Scientist: The target is a leucine-rich repeat protein from Bacteroidota: MGPGISRVANFDGLKGLDNLRYLCLSGTLDWNQQIENFDFLKGLPALEVFSLGFITSKAAFPAFHPLTELKHLKKIAIGRATFKTEEYAFLKVALPDIEGCSWELWWDYQGRYDFLGKGAGSVSKESAKAEMRCAEFTSAFEKMKAESEEILRKI

The starting nanobody is: QVQLVESGGGSVQAGGSLRLSCAASGQTLYRYVVGWFRQAPGKEREGVAALSERDGLPYYADSVKGRFTVSLDNAKNTVYLQMNSLKPEDTALYYCAAIDIDEYYSRSDGKFDYWGQGTQVTVSA

In silico complex, binder last:
Amino acid sequence: MGPGISRVANFDGLKGLDNLRYLCLSGTLDWNQQIENFDFLKGLPALEVFSLGFITSKAAFPAFHPLTELKHLKKIAIGRATFKTEEYAFLKVALPDIEGCSWELWWDYQGRYDFLGKGAGSVSKESAKAEMRCAEFTSAFEKMKAESEEILRKI
Amino acid sequence: QVQLVESGGGSVQAGGSLRLSCAASGQTLYRYVVGWFRQAPGKEREGVAALSERDGLPYYADSVKGRFTVSLDNAKNTVYLQMNSLKPEDTALYYCAAIDIDEYYSRSDGKFDYWGQGTQVTVSA
Repeated sequence: MGPGISRVANFDGLKGLDNLRYLCLSGTLDWNQQIENFDFLKGLPALEVFSLGFITSKAAFPAFHPLTELKHLKKIAIGRATFKTEEYAFLKVALPDIEGCSWELWWDYQGRYDFLGKGAGSVSKESAKAEMRCAEFTSAFEKMKAESEEILRKI
Repeated sequence: QVQLVESGGGSVQAGGSLRLSCAASGQTLYRYVVGWFRQAPGKEREGVAALSERDGLPYYADSVKGRFTVSLDNAKNTVYLQMNSLKPEDTALYYCAAIDIDEYYSRSDGKFDYWGQGTQVTVSA
């Protein structure tokens, strides 16, 4: 199930589907879909697979905190450029046993390292600064993970 | 800054296949959301399929899922739409469009920035 979703900001109507195991939310191509938040996921206790395409959120970091409450969740599918880097760091920490949270910190793509996250940028592999950029990104990513661990301890 | 040129349209019998191509120049497409749109006479334009190499998760309209496949050949800087099991309802002018992926996720208006001129697909019963 996954019709194109355009101009929908709130998915509270999905709450209470106690037997829903698979949810795919996909935006349309001629309308960037922003939703208020992912809190509605808390109302889907049987959810095993969550897939998200061409949709982002207005929610403050960590937008995907609701996924941590899903006891049956096995897999997520979220693109590597949809959200800011910190959300991917949160997901890796919060969902260590869930398939689909193994995004590489950068892709080696057409002579460039393309870094994880919306707006994270890229660097030419032949640049004298390539190793430094990768090291800086790794250090920043580890800091983001530590911040997410702190958030999760407070919950 | 990106120029897009479609090709591969034509006439085909229902049940047939066509492969559309969209050659890009000016910029490589790997940082772009690249999509195929179509417009039948008297109807509004609709999105058909799209991909982003950075996200790796293609989009397909419900009406074409399982029949159409979008792909990117980075060496040729060309995006393709393989259309199988064509139906008369697929008859339309098909457009290729592109937008920088970070711009796509930052805008609220849903408009793609770069468009080709279109290529006609006609499917006869």

Colleague: All structures and outcomes here are computed predictions, plausible but unverified by measurement.

Scientist: Numbering each chain sequentially, are the binder substitutions Arg54→Ser and Tyr105→Gly expected to increase affinity?

Colleague: No, a large decrease is expected. Arg54 in CDR2 forms a salt bridge with target Asp114, while Tyr105 in CDR3 lies against target Phe54, Thr56, Ala81 and Thr82. The small replacements probably lose these contacts, but the variant has no reliable placement.

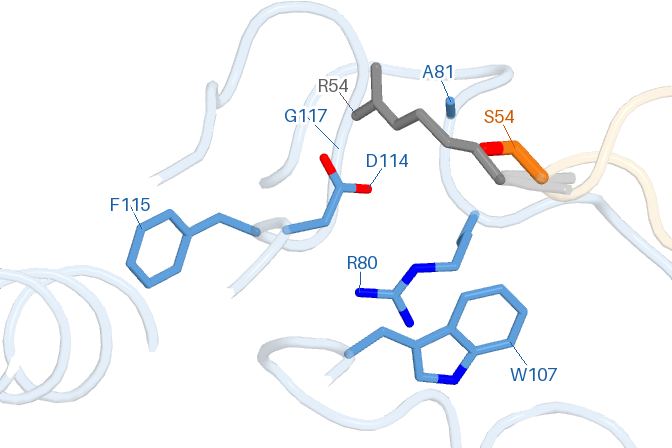
Binder Arg54→Ser near target Arg80 and Asp114, with the old side chain gray, the new one orange and target residues blue. Here and below, any dashes link polar atoms that lie close in one sampled model; the text goes by what most predictions agree on, which may be fewer bonds.

Scientist: Would Tyr30→Lys with Leu57→Tyr strengthen the predicted grip?

Colleague: No, it weakens greatly. Tyr30 in CDR1 rests against target Tyr109, and Leu57 in CDR2 grazes the strand around target Ser51. Lost aromatic packing or added bulk could be responsible; the docking is too uncertain to say.

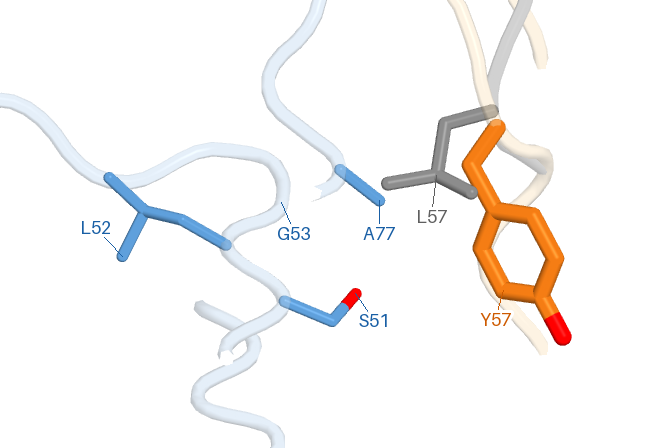
Binder Leu57→Tyr, overlaid on the earlier pose, near target Ser51, Leu52 and Ala77.

Scientist: What does Ser106→Asp do to predicted affinity?

Colleague: Nothing meaningful. This CDR3 serine only brushes target Asn32, whereas aspartate forms a salt bridge with target Lys118. Losses elsewhere, including binder Glu53's hydrogen bond to target Tyr109, may offset that gain. The starting sequence remains the working design.

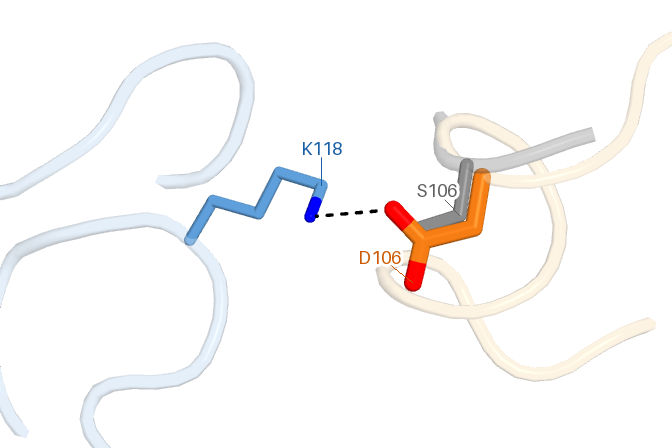
Binder Ser106→Asp beside target Lys118.

Scientist: Is the binder worse after Tyr30→Asp and Asp109→Gly?

Colleague: Yes, it is predicted to bind far worse, with no dependable pose. Binder Asp109 in CDR3 hardly reaches target Trp31, while Tyr30 supplies a ring against target Tyr109. Replacing that ring with an acid near target Asp114 may be unfavorable, though neither substitution is isolated.

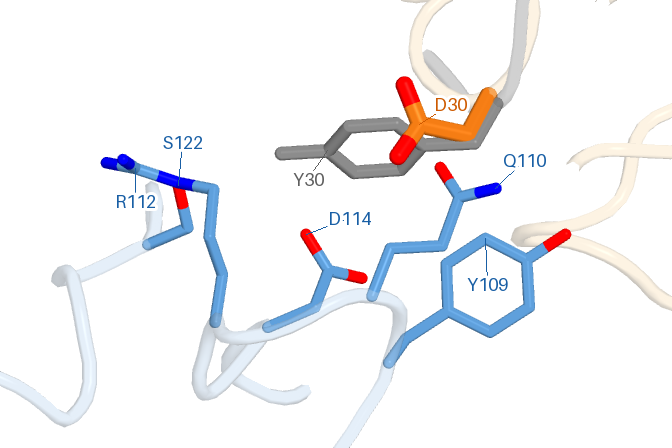
Binder Tyr30→Asp, overlaid on the earlier pose, near target Tyr109 and Asp114.

Scientist: Would a variant with Asp55→Glu, Leu57→Arg and Pro58→Thr be preferred over the working design?

Colleague: Yes, it is predicted to bind better, and becomes the working design. In CDR2, Glu55 hydrogen-bonds to the backbone of target Ala81 and Thr82, where aspartate reaches that of Arg80 and Ala81. Arg57 turns leucine's glancing contact into a hydrogen bond to target Ser51 and packing against target Phe54. Thr58 stays marginal, like proline. Arginine's reach and polar tip plausibly help, but the credit cannot be divided.

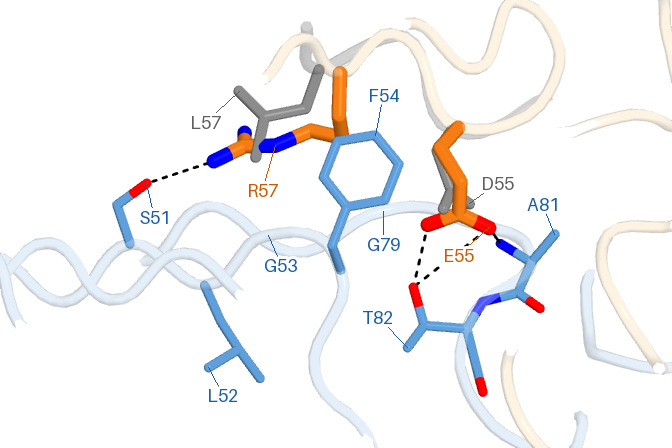
Binder Asp55→Glu and Leu57→Arg among target Ser51, Phe54, Ala81 and Thr82.

Scientist: Would the Glu55→Ile variant bind less well?

Colleague: Yes, weaker binding is predicted. The binder adopts another pose, with Ile55 merely skimming target Leu29. Isoleucine's side chain cannot accept hydrogen bonds, which suggests that glutamate's bonds to target Ala81 and Thr82 help position CDR2.

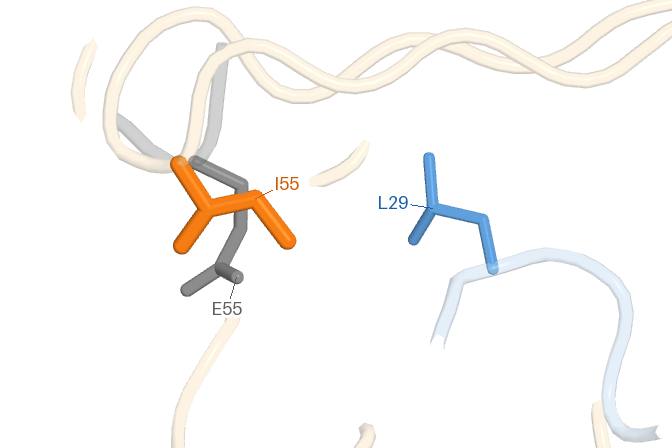
Binder Glu55→Ile near target Leu29, with the old binder overlaid on the new pose.

Scientist: Are Tyr59→Gln and Tyr105→Glu expected to increase affinity?

Colleague: No, a steep drop is expected, and no clear pose emerges. Tyr59 in CDR2 covers target Gly27 through Leu29, and both tyrosines press against target Phe54. Flexible polar side chains probably replace those broad rings poorly.

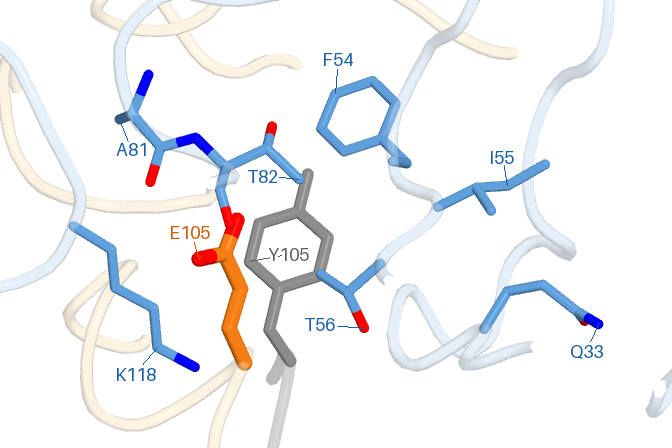
Binder Tyr105→Glu near target Phe54, Ile55, Thr56 and Thr82.

Scientist: Would Thr28→Gln, Tyr30→Phe and Ser52→Glu strengthen the grip?

Colleague: No, the modelled grip is much weaker and the placement uncertain. Binder Thr28 in CDR1 is peripheral, but Tyr30 now hydrogen-bonds to target Asp114, and phenylalanine lacks its hydroxyl. Ser52 in CDR2 sits against target Phe54, where a larger, charged residue may fit badly. Any of these changes could contribute.

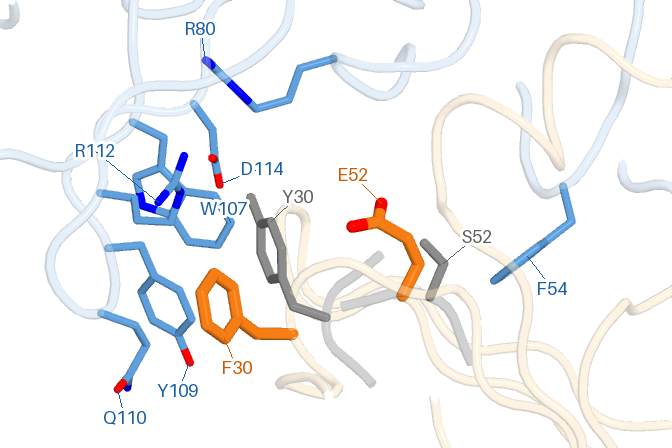
Binder Tyr30→Phe and Ser52→Glu with target Phe54, Tyr109 and Asp114.

Scientist: What do Tyr105→Ala and Phe112→Ser do to affinity?

Colleague: They sharply lower predicted affinity. In CDR3, Tyr105 covers the patch around target Phe54, and Phe112 meets target Leu29. Neither small replacement keeps a lasting contact, so lost packing is the likely cause.

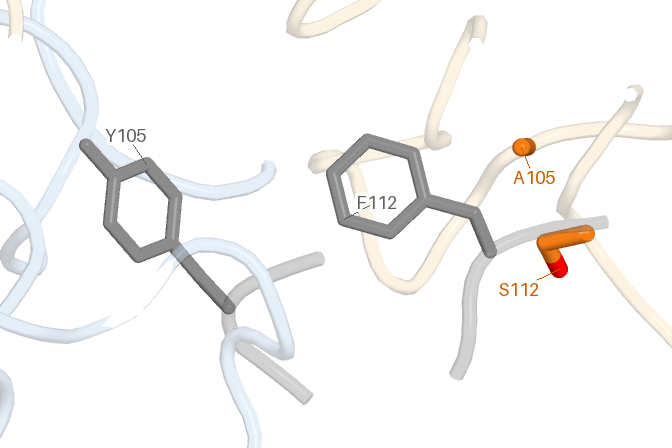
Binder Tyr105→Ala and Phe112→Ser, with the old binder overlaid on the new pose and no target residue close enough to draw.

Scientist: Is the binder worse after Ala50→Trp?

Colleague: Yes, it is predicted to be much worse. Ala50 in CDR2 tucks against target Leu29. Tryptophan is also hydrophobic but probably too large for the space, although there is no trustworthy pose to confirm crowding.

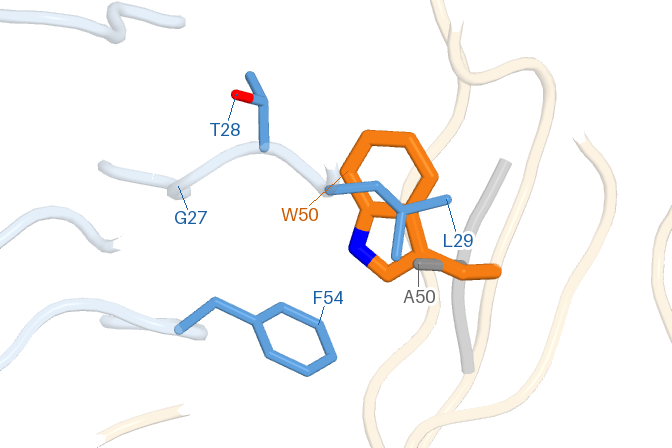
Binder Ala50→Trp near target Leu29 and Phe54.

Scientist: Would the Val33→Leu variant be preferred for engaging the target?

Colleague: Yes, it binds better in the predictions, and is carried forward. Both side chains contact target Phe54 from CDR1, but the longer leucine may fill the space more snugly. Binder Ile101 also gains contact with that ring, while binder Tyr104 loses it.

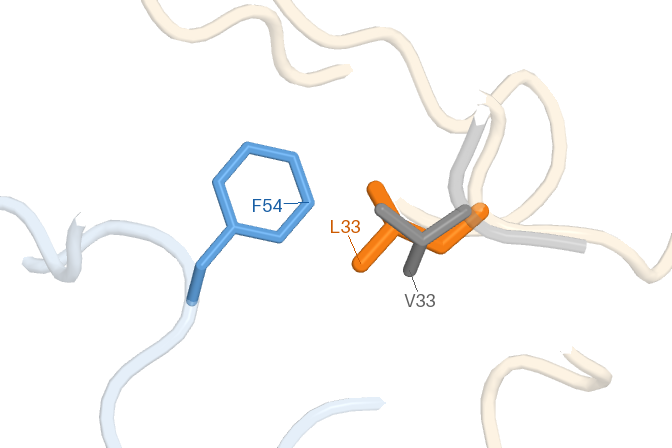
Binder Val33→Leu beside target Phe54.

Scientist: Would a variant with Glu55→Asp and Ser106→Asp bind less well than the working design?

Colleague: No, better binding is expected, and both substitutions stay. Asp55 keeps glutamate's hydrogen bonds to target Ala81 and Thr82 and adds bonding to the backbone of target Arg80. Asp106 pairs with target Lys118, where serine has no stable contact. Ser106→Asp alone is neutral in the starting design, so the shorter acid at 55 may matter, or the salt bridge may count for more in these surroundings.

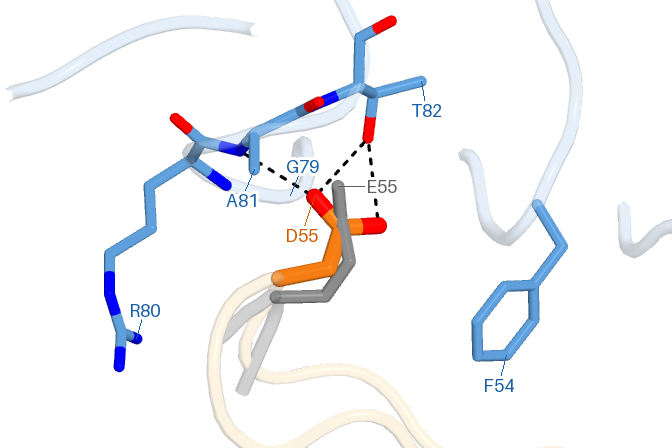
Binder Glu55→Asp beside target Gly79, Arg80, Ala81 and Thr82.

Scientist: Are Tyr30→Val and Asp55→Met expected to increase affinity?

Colleague: No, a large decrease is expected. The pose changes, and neither new residue holds a contact. These nonpolar side chains cannot reproduce Tyr30's hydrogen bonds to target Trp107 and Asp114, or Asp55's to the target's Arg80–Thr82 loop, which probably costs the binder its anchoring.

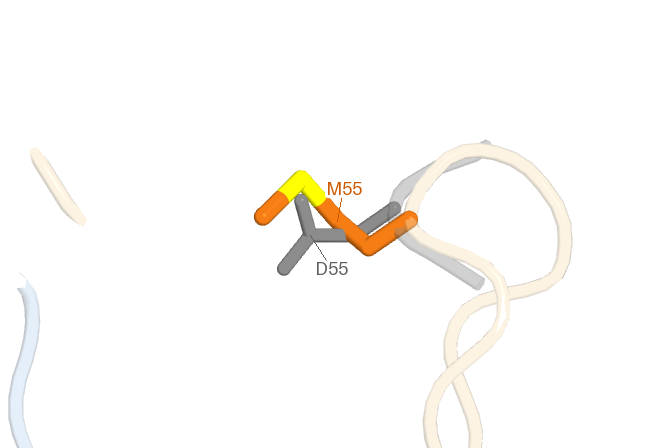
Binder Asp55→Met, with the old binder overlaid on the new pose and no target residue within drawing range.

Scientist: Would Arg57→Lys with Asp109→Gly strengthen the grip?

Colleague: No, predicted binding stays roughly level, so the working design stands. Lys57 trades arginine's hydrogen bonds to target Ser51 and Leu52 for bonds to target Gly53 and Thr82, still lying against target Phe54. Either long, basic side chain seems acceptable. Binder position 109 makes only faint contact either way.

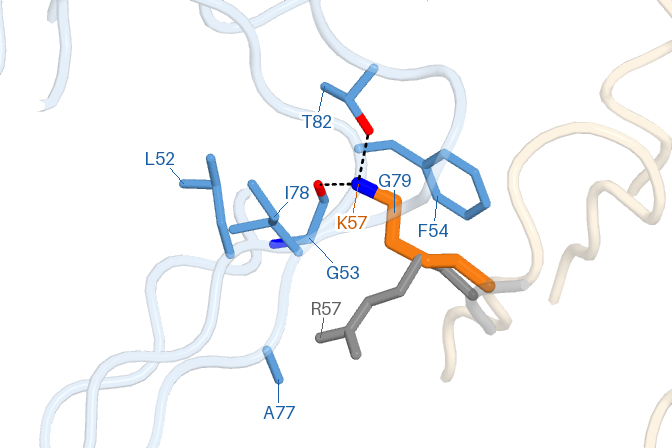
Binder Arg57→Lys near target Gly53, Phe54 and Thr82.

Scientist: What do Gly56→Leu and Gly110→Phe do to affinity?

Colleague: They are predicted to lower it. Both glycines scarcely meet the target, whereas Leu56 in CDR2 packs against target Arg80 and Trp107, and Phe110 in CDR3 against target Trp31 and Asn32. However, binder Glu53 and Arg54 lose their backbone hydrogen bonds to target Arg80. The added bulk may disturb the loops more than its packing repays.

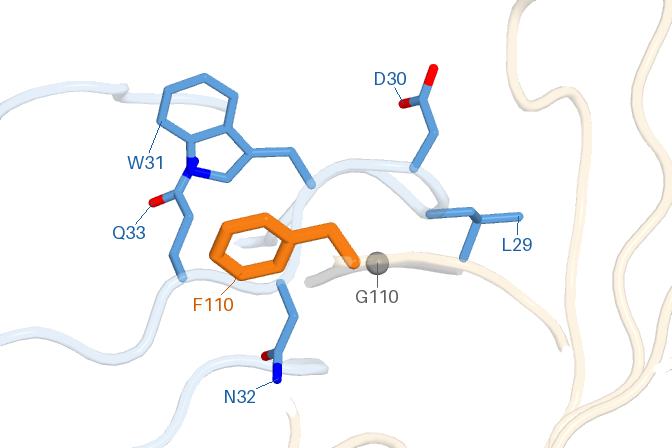
Binder Gly110→Phe near target Trp31 and Asn32.

Scientist: Which design comes out best overall?

Colleague: The one carrying Val33→Leu, Leu57→Arg, Pro58→Thr and Ser106→Asp, with Asp55 restored. It is predicted to bind far better than the start, with a confidently modelled interface: QVQLVESGGGSVQAGGSLRLSCAASGQTLYRYLVGWFRQAPGKEREGVAALSERDGRTYYADSVKGRFTVSLDNAKNTVYLQMNSLKPEDTALYYCAAIDIDEYYDRSDGKFDYWGQGTQVTVSA

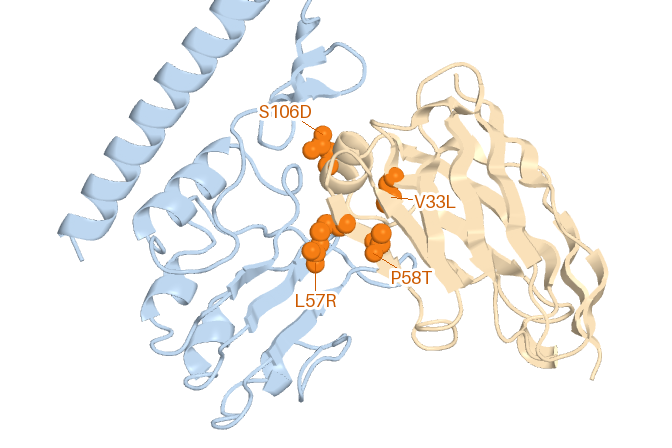
The final complex, with the target pale blue, the binder pale orange and side chains that differ from the start as orange spheres.

Scientist: So what does this target want from a binder?

Colleague: The predictions favor close packing around target Phe54, supplied by binder Leu33, Tyr59 and Tyr105, with binder Phe37 and Phe112 against target Leu29. They favor an acid at binder position 55 to bond with the target's Arg80–Thr82 loop, and a long, basic residue at 57. Binder Tyr30 and Arg54 engage target Asp114, while binder Asp106 pairs with target Lys118, though its separate benefit is unproven.

Avoid tryptophan at binder position 50 and a hydrophobic residue at 55. Variants with combined substitutions also argue, less directly, against replacing binder Tyr30 or Tyr105, putting a charge at 52, or enlarging the glycines at 56 and 110 together.